Researcher: A phenylalanine on a strand of bacterial SsrA-binding protein offers its ring to our minibinder. Here are the sequences.

Target: MTEKEQRVVVSNRKARHEYAILETVEAGLVLTGTEVKSLRQGNASLLDAYAMVKNGEVWLLGMHINPYEHGSIANHDPLRTRKLLLQKKQVRKLIGRVAEKGLTLIPLSVYFSGAFAKLELALARGKKTYDKRESIRERETKRDLDRARRRKA

Starting binder: QDLEFLKEMKDEFAAGFAEYVGVKNPEKLKEANELWEKLKAVETDKELDEVIEEMTKFFFENGDDDDDE

The two are predicted to dock like this:
């Protein structure tokens, strides 16, 4: 049916800047009831989220879903590791591809199809991995230089 | 348990699930009805989350496949 298209509730705009998107695949996203409510309100973030393949399954890490405010209800852990549903042939393909150097699985968006959450999962190559390592190295070098400067003075 | 929250979630999942399964996979109606009975029988948040997971898997396996031959 029909009348409404799939509705994106969360997008990962940073990902398109920081990664070259090679392929995408649609996955099911397994949520708790409180997560469904918060996610429908857009109260979630994909900022540092990524997926991993482990033991033939695909897991989403780092997705933040805010607690749902409703009475005394038991809420979810906002950073819970969540299961992604893919076809077995897609999982096998991803296992082979993520073994390639520099490739990672990044969520691009989450949307609903009826009551059920889906996720656009990207096979991506990082553009700025070296910049982050360089920044860390510069901070460590600066600390070493500051230490040496004090002794020379 | 929050009975209002459980009722809201039951209504949401029952309506969305029935419409989708009925349109895409009518031959799976028996399995869908069994999940609906589980959903109606939910009394706790834990049971709700378990049924949501089962329904999500059912939907993805039966309602979201490209069934290209």
């Amino acid at each position: 049916m029909t009348e409404k298209e799939q509705r994106v509730v969360v997008s990962n705009r940073k990902a398109r800047h920081e990664y070259a998107i090679l392929e995408t695949v649609e996955a099911g996203l397994v949520l708790t009831g409180t997560e469904v409510k918060s996610l429908r309100q857009g109260n979630a973030s994909l900022l540092d989220a990524y997926a991993m393949v482990k033991n033939g399954e695909v897991w989403l890490l780092g997705m933040h879903i805010n607690p749902y405010e409703h009475g005394s209800i038991a809420n979810h852990d906002p950073l819970r590791t969540r299961k992604l549903l893919l076809q077995k042939k897609q999982v096998r393909k991803l296992i082979g591809r993520v073994a390639e150097k520099g490739l990672t699985l990044i969520p691009l968006s989450v949307y609903f199809s009826g009551a059920f959450a889906k996720l656009e999962l990207a096979l991506a190559r990082g553009k700025k991995t070296y910049d982050k390592r360089e920044s860390i190295r510069e901070r460590e070098t600066k600390r070493d230089l500051d230490r040496a400067r004090r002794r020379k003075a | 348990q929050d009975l209002e929250f459980l009722k809201e979630m039951k209504d949401e999942f029952a309506a969305g699930f029935a419409e989708y399964v009925g349109v895409k996979n009518p031959e799976k109606l028996k399995e869908a009805n069994e999940l609906w009975e589980k959903l109606k029988a939910v009394e706790t948040d834990k049971e709700l989350d378990e049924v949501i997971e089962e329904m999500t898997k059912f939907f993805f396996e039966n309602g979201d496949d490209d069934d290209d031959e």

What does the interface look like?

Modeller: That ring is the target's F116, surrounded by binder F13, F17, M55, T56 and F59. Binder F5 and M9 lie against the target helix around G33, and binder F60 reaches the target's L85 and L86. All structures and outcomes here come from computation, with no affinity measured. Each round changes the parent sequence, meaning the best binder so far.

Researcher: What do E to A at position 8 and F to L at position 13 do?

Modeller: Predicted binding is essentially unchanged, so the parent stays. Binder A8 loses the salt bridge to target K37, and L13 keeps target F116 but leaves V36 and A115. Binder E12 picks up K37, which may compensate.

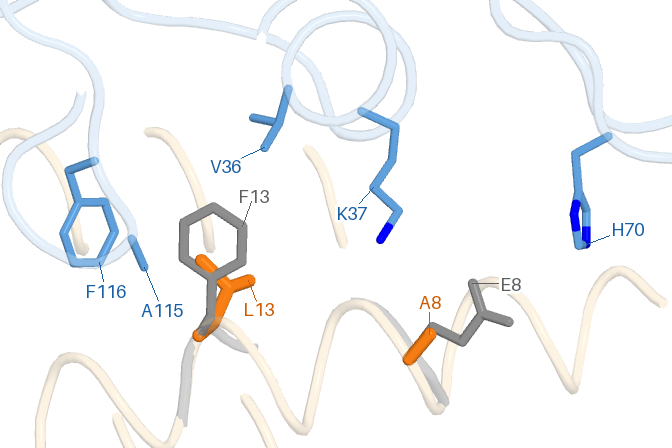
E to A at position 8 and F to L at position 13, with old side chains gray, new ones orange and target residues, including K37 and F116, blue. Here and below, any dashes link polar atoms that lie close in one sampled model; the description keeps to bonds found in a majority of the models.

Researcher: And F to M at position 17 with L to Y at position 48?

Modeller: That is a predicted loss. Binder M17 meets target A115 as well as F116, and Y48 settles against target G33. However, binder M9 and F13 lose target V36, so the additions may disturb existing packing.

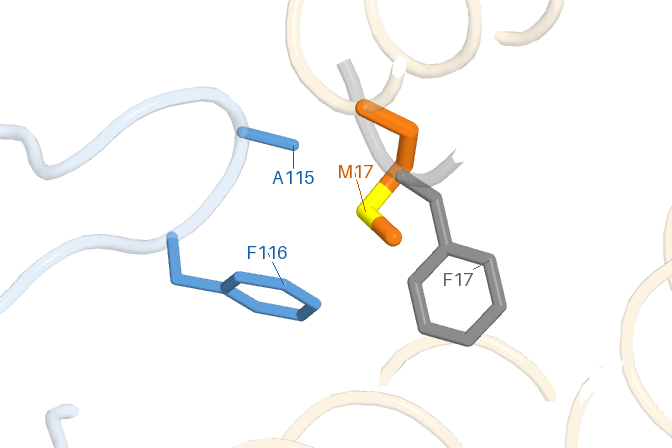
F to M at position 17, beside target A115 and F116.

Researcher: How about F to S at position 13 and G to W at position 16?

Modeller: The binder is predicted to bind far more weakly. Its W16 reaches target G114 and F116, but S13 leaves V36 and only grazes A115 and F116. Bulk nearby apparently cannot replace the hydrophobic side chain at 13, though tryptophan could itself be disruptive.

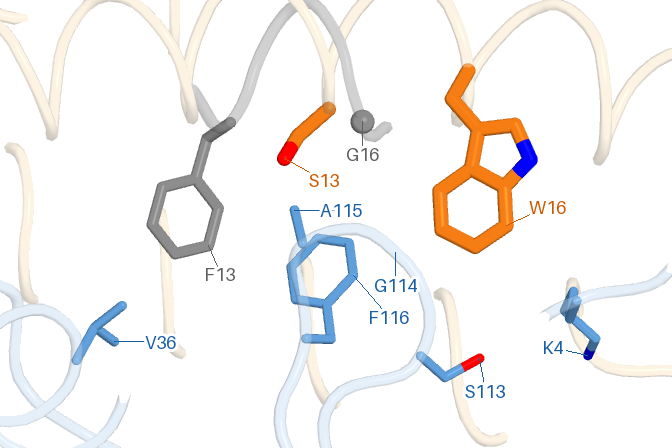
F to S at position 13 and G to W at position 16, near target V36, G114, A115 and F116.

Researcher: What about M to Y at position 9 and D to N at position 49?

Modeller: The pair is computed to be highly unfavorable, and no reliable pose emerges. In the parent, M9 fits against target G33, V36 and K37, while D49 touches target T32 and hydrogen-bonds to the G33 backbone. A rigid ring may not fit where flexible methionine does, but either change could be responsible.

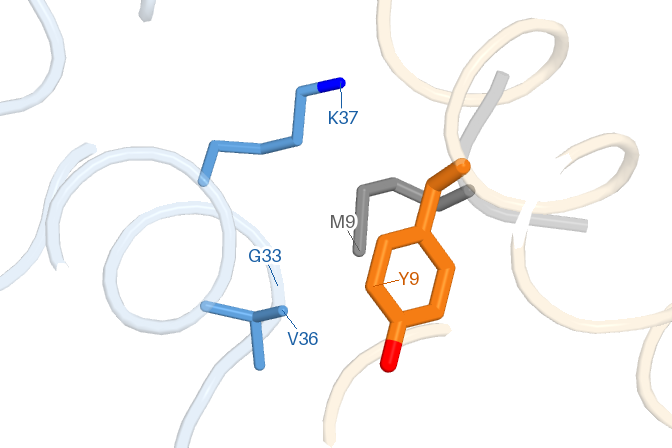
M to Y at position 9, with target G33, V36 and K37.

Researcher: Now G to S at position 16 and F to W at position 59?

Modeller: This one is predicted to bind more tightly and becomes the parent sequence. Where glycine made no lasting contact, binder S16 touches target G114 and A115 and hydrogen-bonds to the A115 backbone. Binder W59 keeps target F116 and K118 and adds S113. A small polar group suits an exposed loop backbone, and a broader ring can cover more strand, so both could contribute.

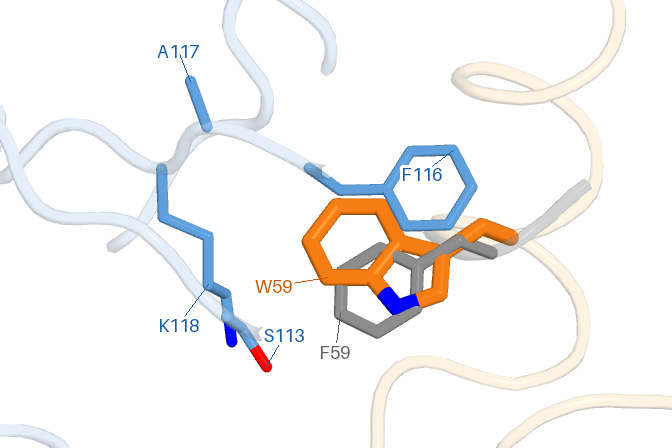
F to W at position 59, with target S113, F116, A117 and K118.

Researcher: What follows from E to N at position 12 and F to E at position 60?

Modeller: A large predicted loss, with the binder's placement left uncertain. The parent's E12 pairs with target R40, and its F60 covers target A27, G28, L85 and L86. Removing a salt bridge and putting charge on a nonpolar patch are both plausible costs.

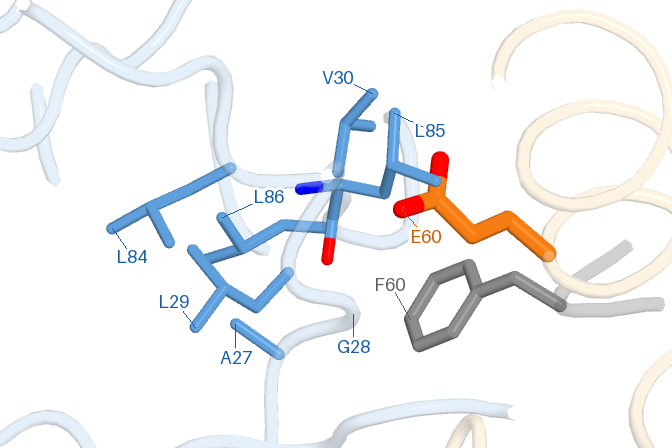
F to E at position 60, laid onto the parent's pose near target A27, G28, L85 and L86.

Researcher: Take F to L at position 5 with M to Y at position 9.

Modeller: Much weaker binding is predicted. Binder L5 retains target G33 and K37 but loses T34, Y68, H70 and I73. Binder Y9 leaves methionine's site and hydrogen-bonds to the backbone of target A115. This suggests that the first helix no longer seats as it did.

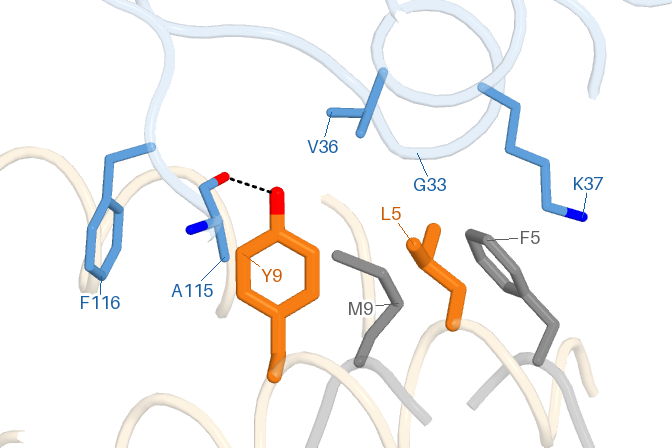
F to L at position 5 and M to Y at position 9, with the old binder laid onto the new pose near target G33, K37 and A115.

Researcher: And D to Y at position 45 with F to L at position 60?

Modeller: These are computed to be strongly unfavorable. Binder Y45 rests against target I73 and A74, which aspartate only brushed. Binder L60 keeps target L85 and L86 but loses A27 and G28. Hydrophobicity alone may be insufficient at 60, where a flat ring can lie over those small residues.

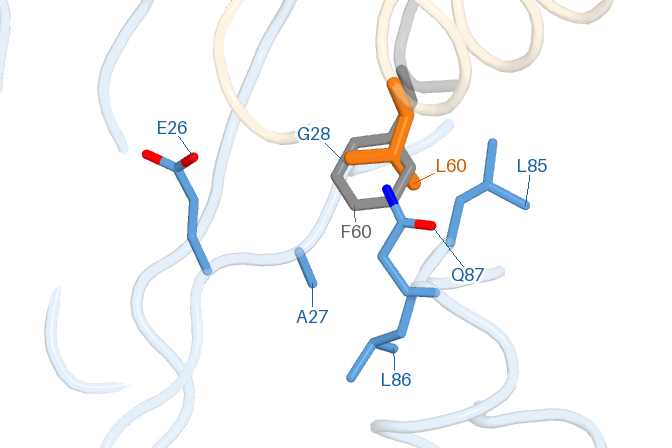
F to L at position 60, with target A27, G28, L85 and L86.

Researcher: What happens with G to H at position 22 and E to F at position 61?

Modeller: There is a predicted gain, and both changes enter the parent sequence. Binder position 22 makes no stable target contact before or after. Binder F61 lies against target L85, L86 and Q87, where glutamate held nothing, plausibly extending the nonpolar cover beside F60. Binder W59 also gains target A117, and D64 no longer sits near the like charge of target E26, though it loses a salt bridge to K118.

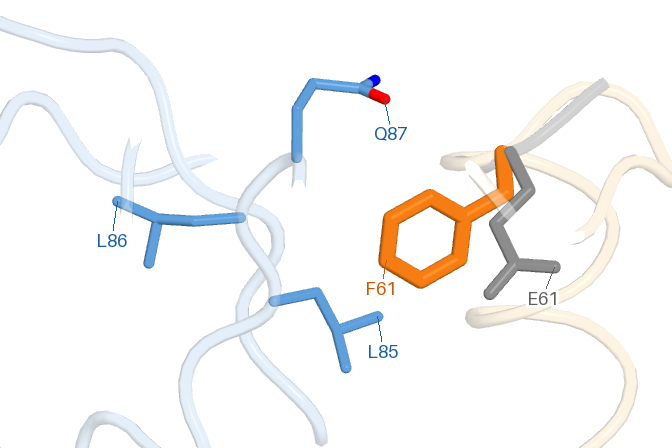
E to F at position 61, with target L85, L86 and Q87.

Researcher: How do E to D at position 4 and E to T at position 12 fare?

Modeller: The variant is predicted to bind more weakly. Binder position 4 loses only a glancing contact with target H70. Binder T12 still touches target A115 but, being short and neutral, cannot form the salt bridge with R40, which seems the likelier cost.

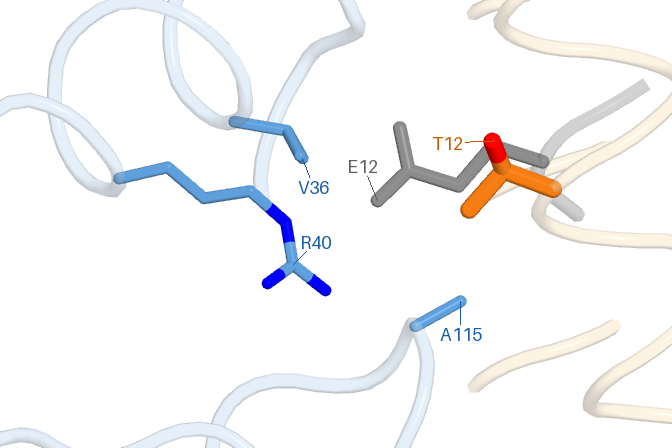
E to T at position 12, with target V36, R40 and A115.

Researcher: What about F to L at position 13 with D to N at position 45?

Modeller: Together they are computed to be unfavorable. Binder N45 skims target I73 and A74 just as aspartate did, while L13 again gives up target V36 and A115. Leucine was tolerated earlier with a different parent and partner change, so its cost may depend on context, or the lost charge at 45 may matter.

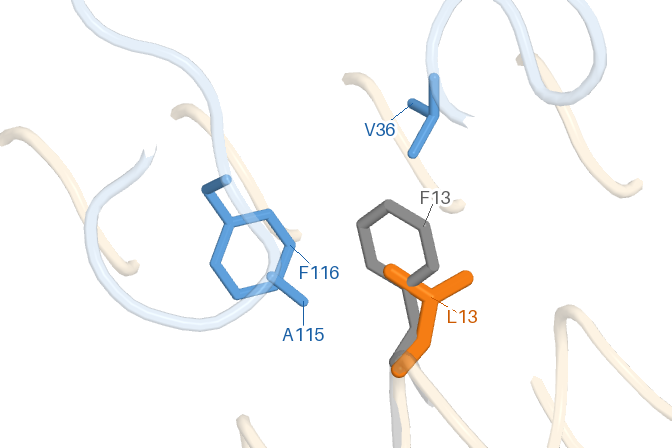
F to L at position 13, near target V36, A115 and F116.

Researcher: Consider E to D at position 12 and D to Q at position 66.

Modeller: The result is a predicted loss. Binder D12 preserves the salt bridge to target R40 but falls short of A115. In the binder's tail, D66 touched target Q87 and K88 and hydrogen-bonded to the K88 backbone, whereas Q66 holds neither. Keeping the charge at 12 does not protect this pair.

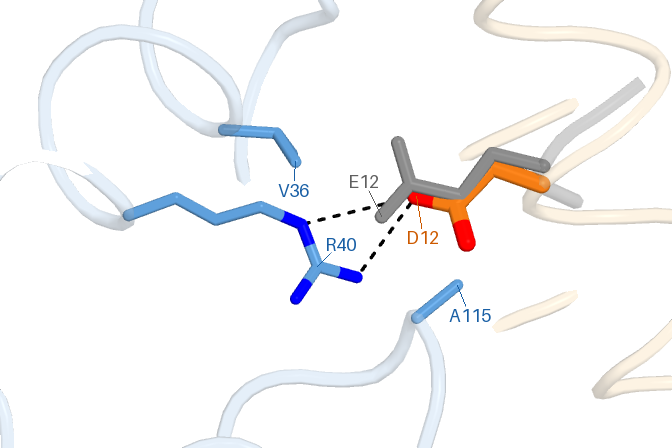
E to D at position 12, with target V36, R40 and A115.

Researcher: And W to F at position 59 with F to E at position 61?

Modeller: Returning to these starting residues weakens predicted binding. Binder F59 still meets target F116 and K118, trading A117 for S113. Binder E61 abandons target L85, L86 and Q87, the more obvious structural cost.

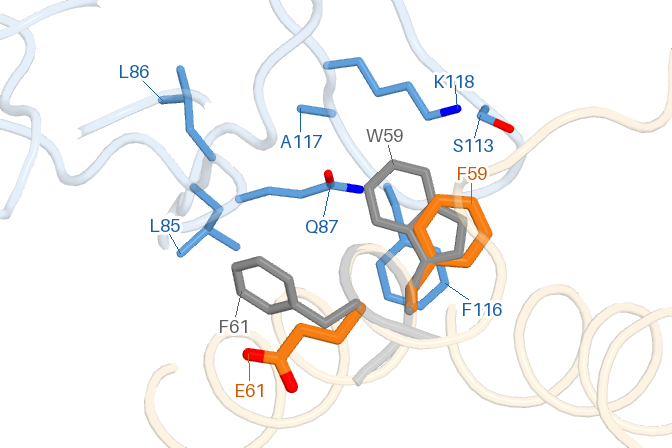
W to F at position 59 and F to E at position 61, with target L85, L86, Q87, F116 and K118.

Researcher: What of S to M at position 16 and D to Q at position 66?

Modeller: They bring a large predicted loss. Binder M16 still touches target G114 and A115 but lacks serine's hydrogen bond, and Q66 again lets go of target Q87 and K88. The drop exceeds that of the earlier Q66 variant, hinting that methionine suits this loop poorly.

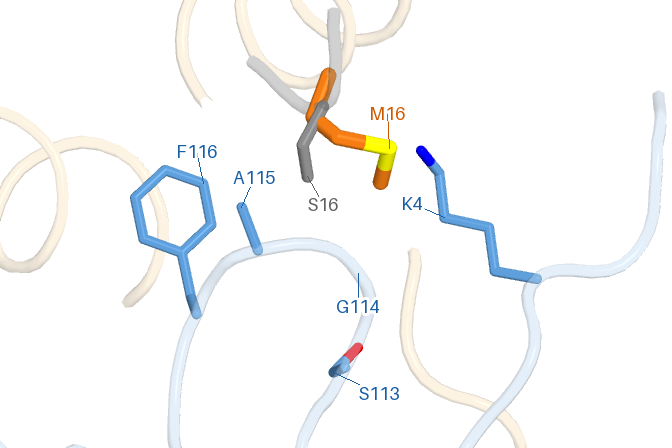
S to M at position 16, near target G114, A115 and F116.

Researcher: How about F to Y at position 5 and I to S at position 52?

Modeller: The design is predicted to bind much more weakly. Binder Y5 keeps phenylalanine's contacts and adds a hydrogen bond to the target T34 backbone. Binder I52 only lightly touched target L31, T32 and G33, and S52 grazes just L31. These contacts explain little, but isoleucine may support the binder's own core.

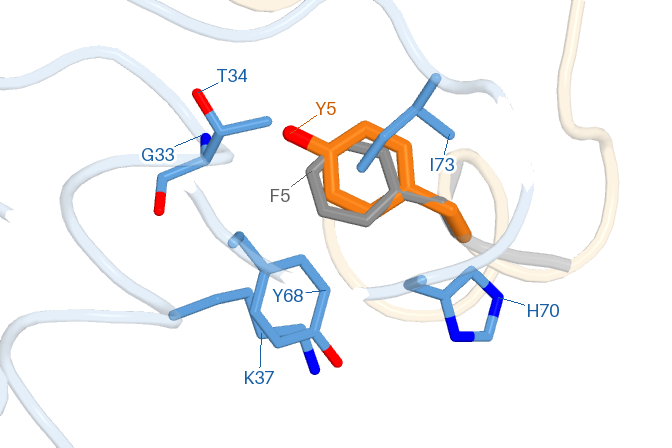
F to Y at position 5, with target G33, T34, K37, Y68 and I73.

Researcher: And E to S at position 4 with S to G at position 16?

Modeller: That combination is computed to be unfavorable. Binder position 4 gives up its faint touch on target H70, while G16 loses the hydrogen bond to target A115 and the packing against G114. This supports a role for serine, without isolating it.

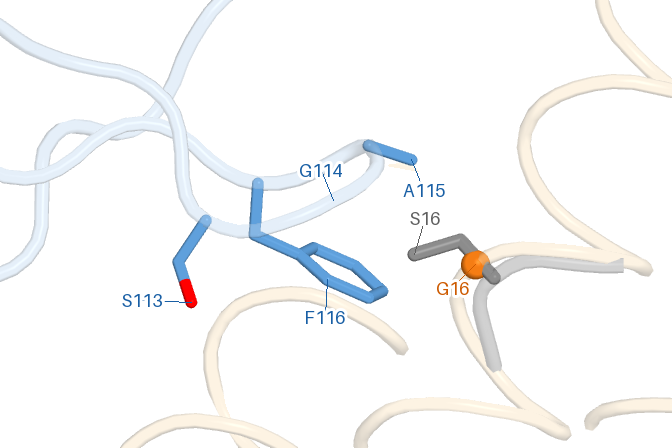
S to G at position 16, near target G114, A115 and F116.

Researcher: What do F to V at position 5 and L to W at position 48 give?

Modeller: Predicted binding falls steeply. Binder V5 reaches only target Y68, losing G33, T34, K37 and I73. Binder W48 meets target G33 more fully than leucine did, but that seems a poor exchange for the ring at 5.

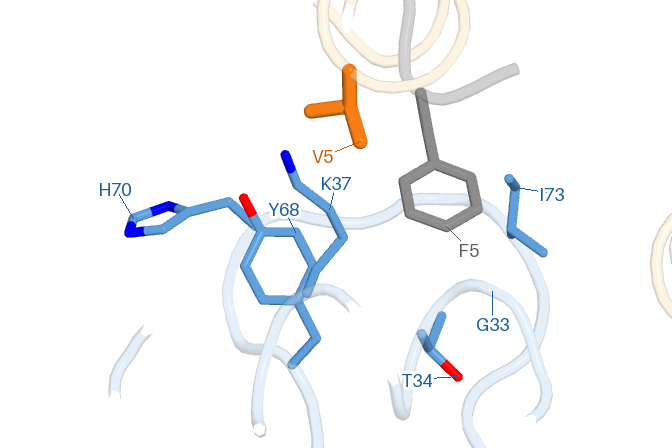
F to V at position 5, near target G33, T34, K37, Y68 and I73.

Researcher: Suppose F to Y at position 5 comes with W to F at position 59.

Modeller: Predicted binding is about level, and the parent is retained. Binder Y5 again keeps its packing and hydrogen-bonds to target T34, while F59 holds target F116 and K118. Unless their effects cancel, both are tolerated, which points to S52 and E61 as the costs in the earlier rounds with these changes.

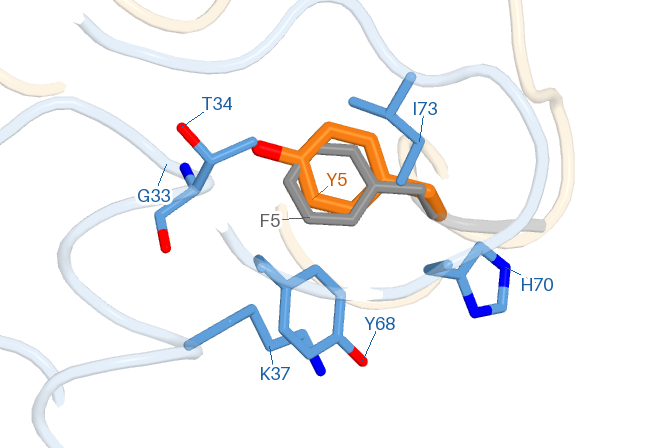
F to Y at position 5, among target G33, T34, K37, Y68 and I73.

Researcher: And E to L at position 12 with F to M at position 61?

Modeller: The pair is computed to be very unfavorable. Binder L12 touches target R40 and A115 but offers no charge to the arginine. Binder M61 only skims target L85, L86 and Q87. Both an ionic pair and a ring's coverage disappear, so either may account for it.

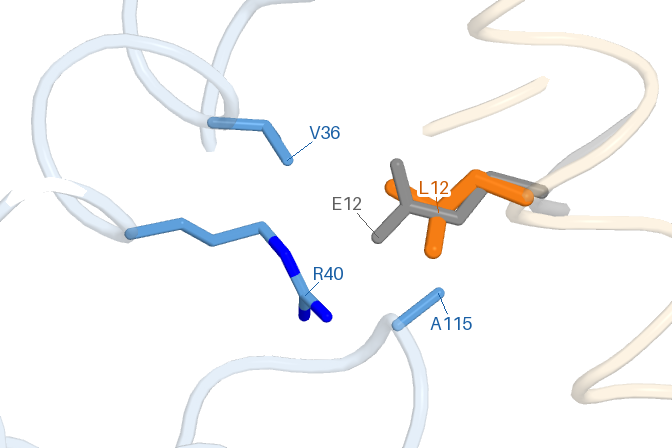
E to L at position 12, with target V36, R40 and A115.

Researcher: Which design comes out best overall?

Modeller: The one carrying S16, H22, W59 and F61. It has a confidently modelled interface and is predicted to bind far more tightly than the start.

Final binder: QDLEFLKEMKDEFAASFAEYVHVKNPEKLKEANELWEKLKAVETDKELDEVIEEMTKFWFFNGDDDDDE

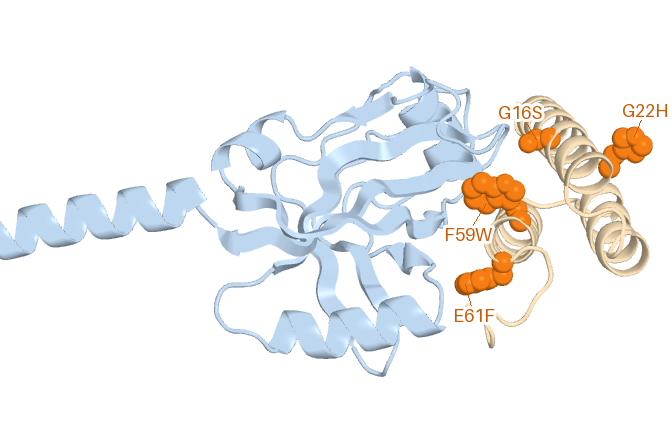
The final complex, with the target pale blue, the binder pale orange and side chains that differ from the start as orange spheres.

Researcher: So what does this target want from a binder?

Modeller: With the caution that changes came in pairs, the predictions favor aromatic rings on three patches. Binder position 5 takes F or Y between the target's G33 helix and Y68. Around target F116, they favor F at 13 and 17, with W or F at 59. Over target L85 and L86, they favor F at both 60 and 61.

Around those rings, the favored binder has flexible M9 against target V36, E12 paired with target R40, small S16 bonding to the target A115 backbone, and D66 at target K88. It also keeps hydrophobic I52 and has D49 at the target G33 backbone.

The predictions argue against shrinking the rings at 5, 13 and 60, adding bulk at 9, 16 or 48, neutralizing 12, or placing an acid on the target's leucine patch. New contacts tend not to pay when established ones are lost with them.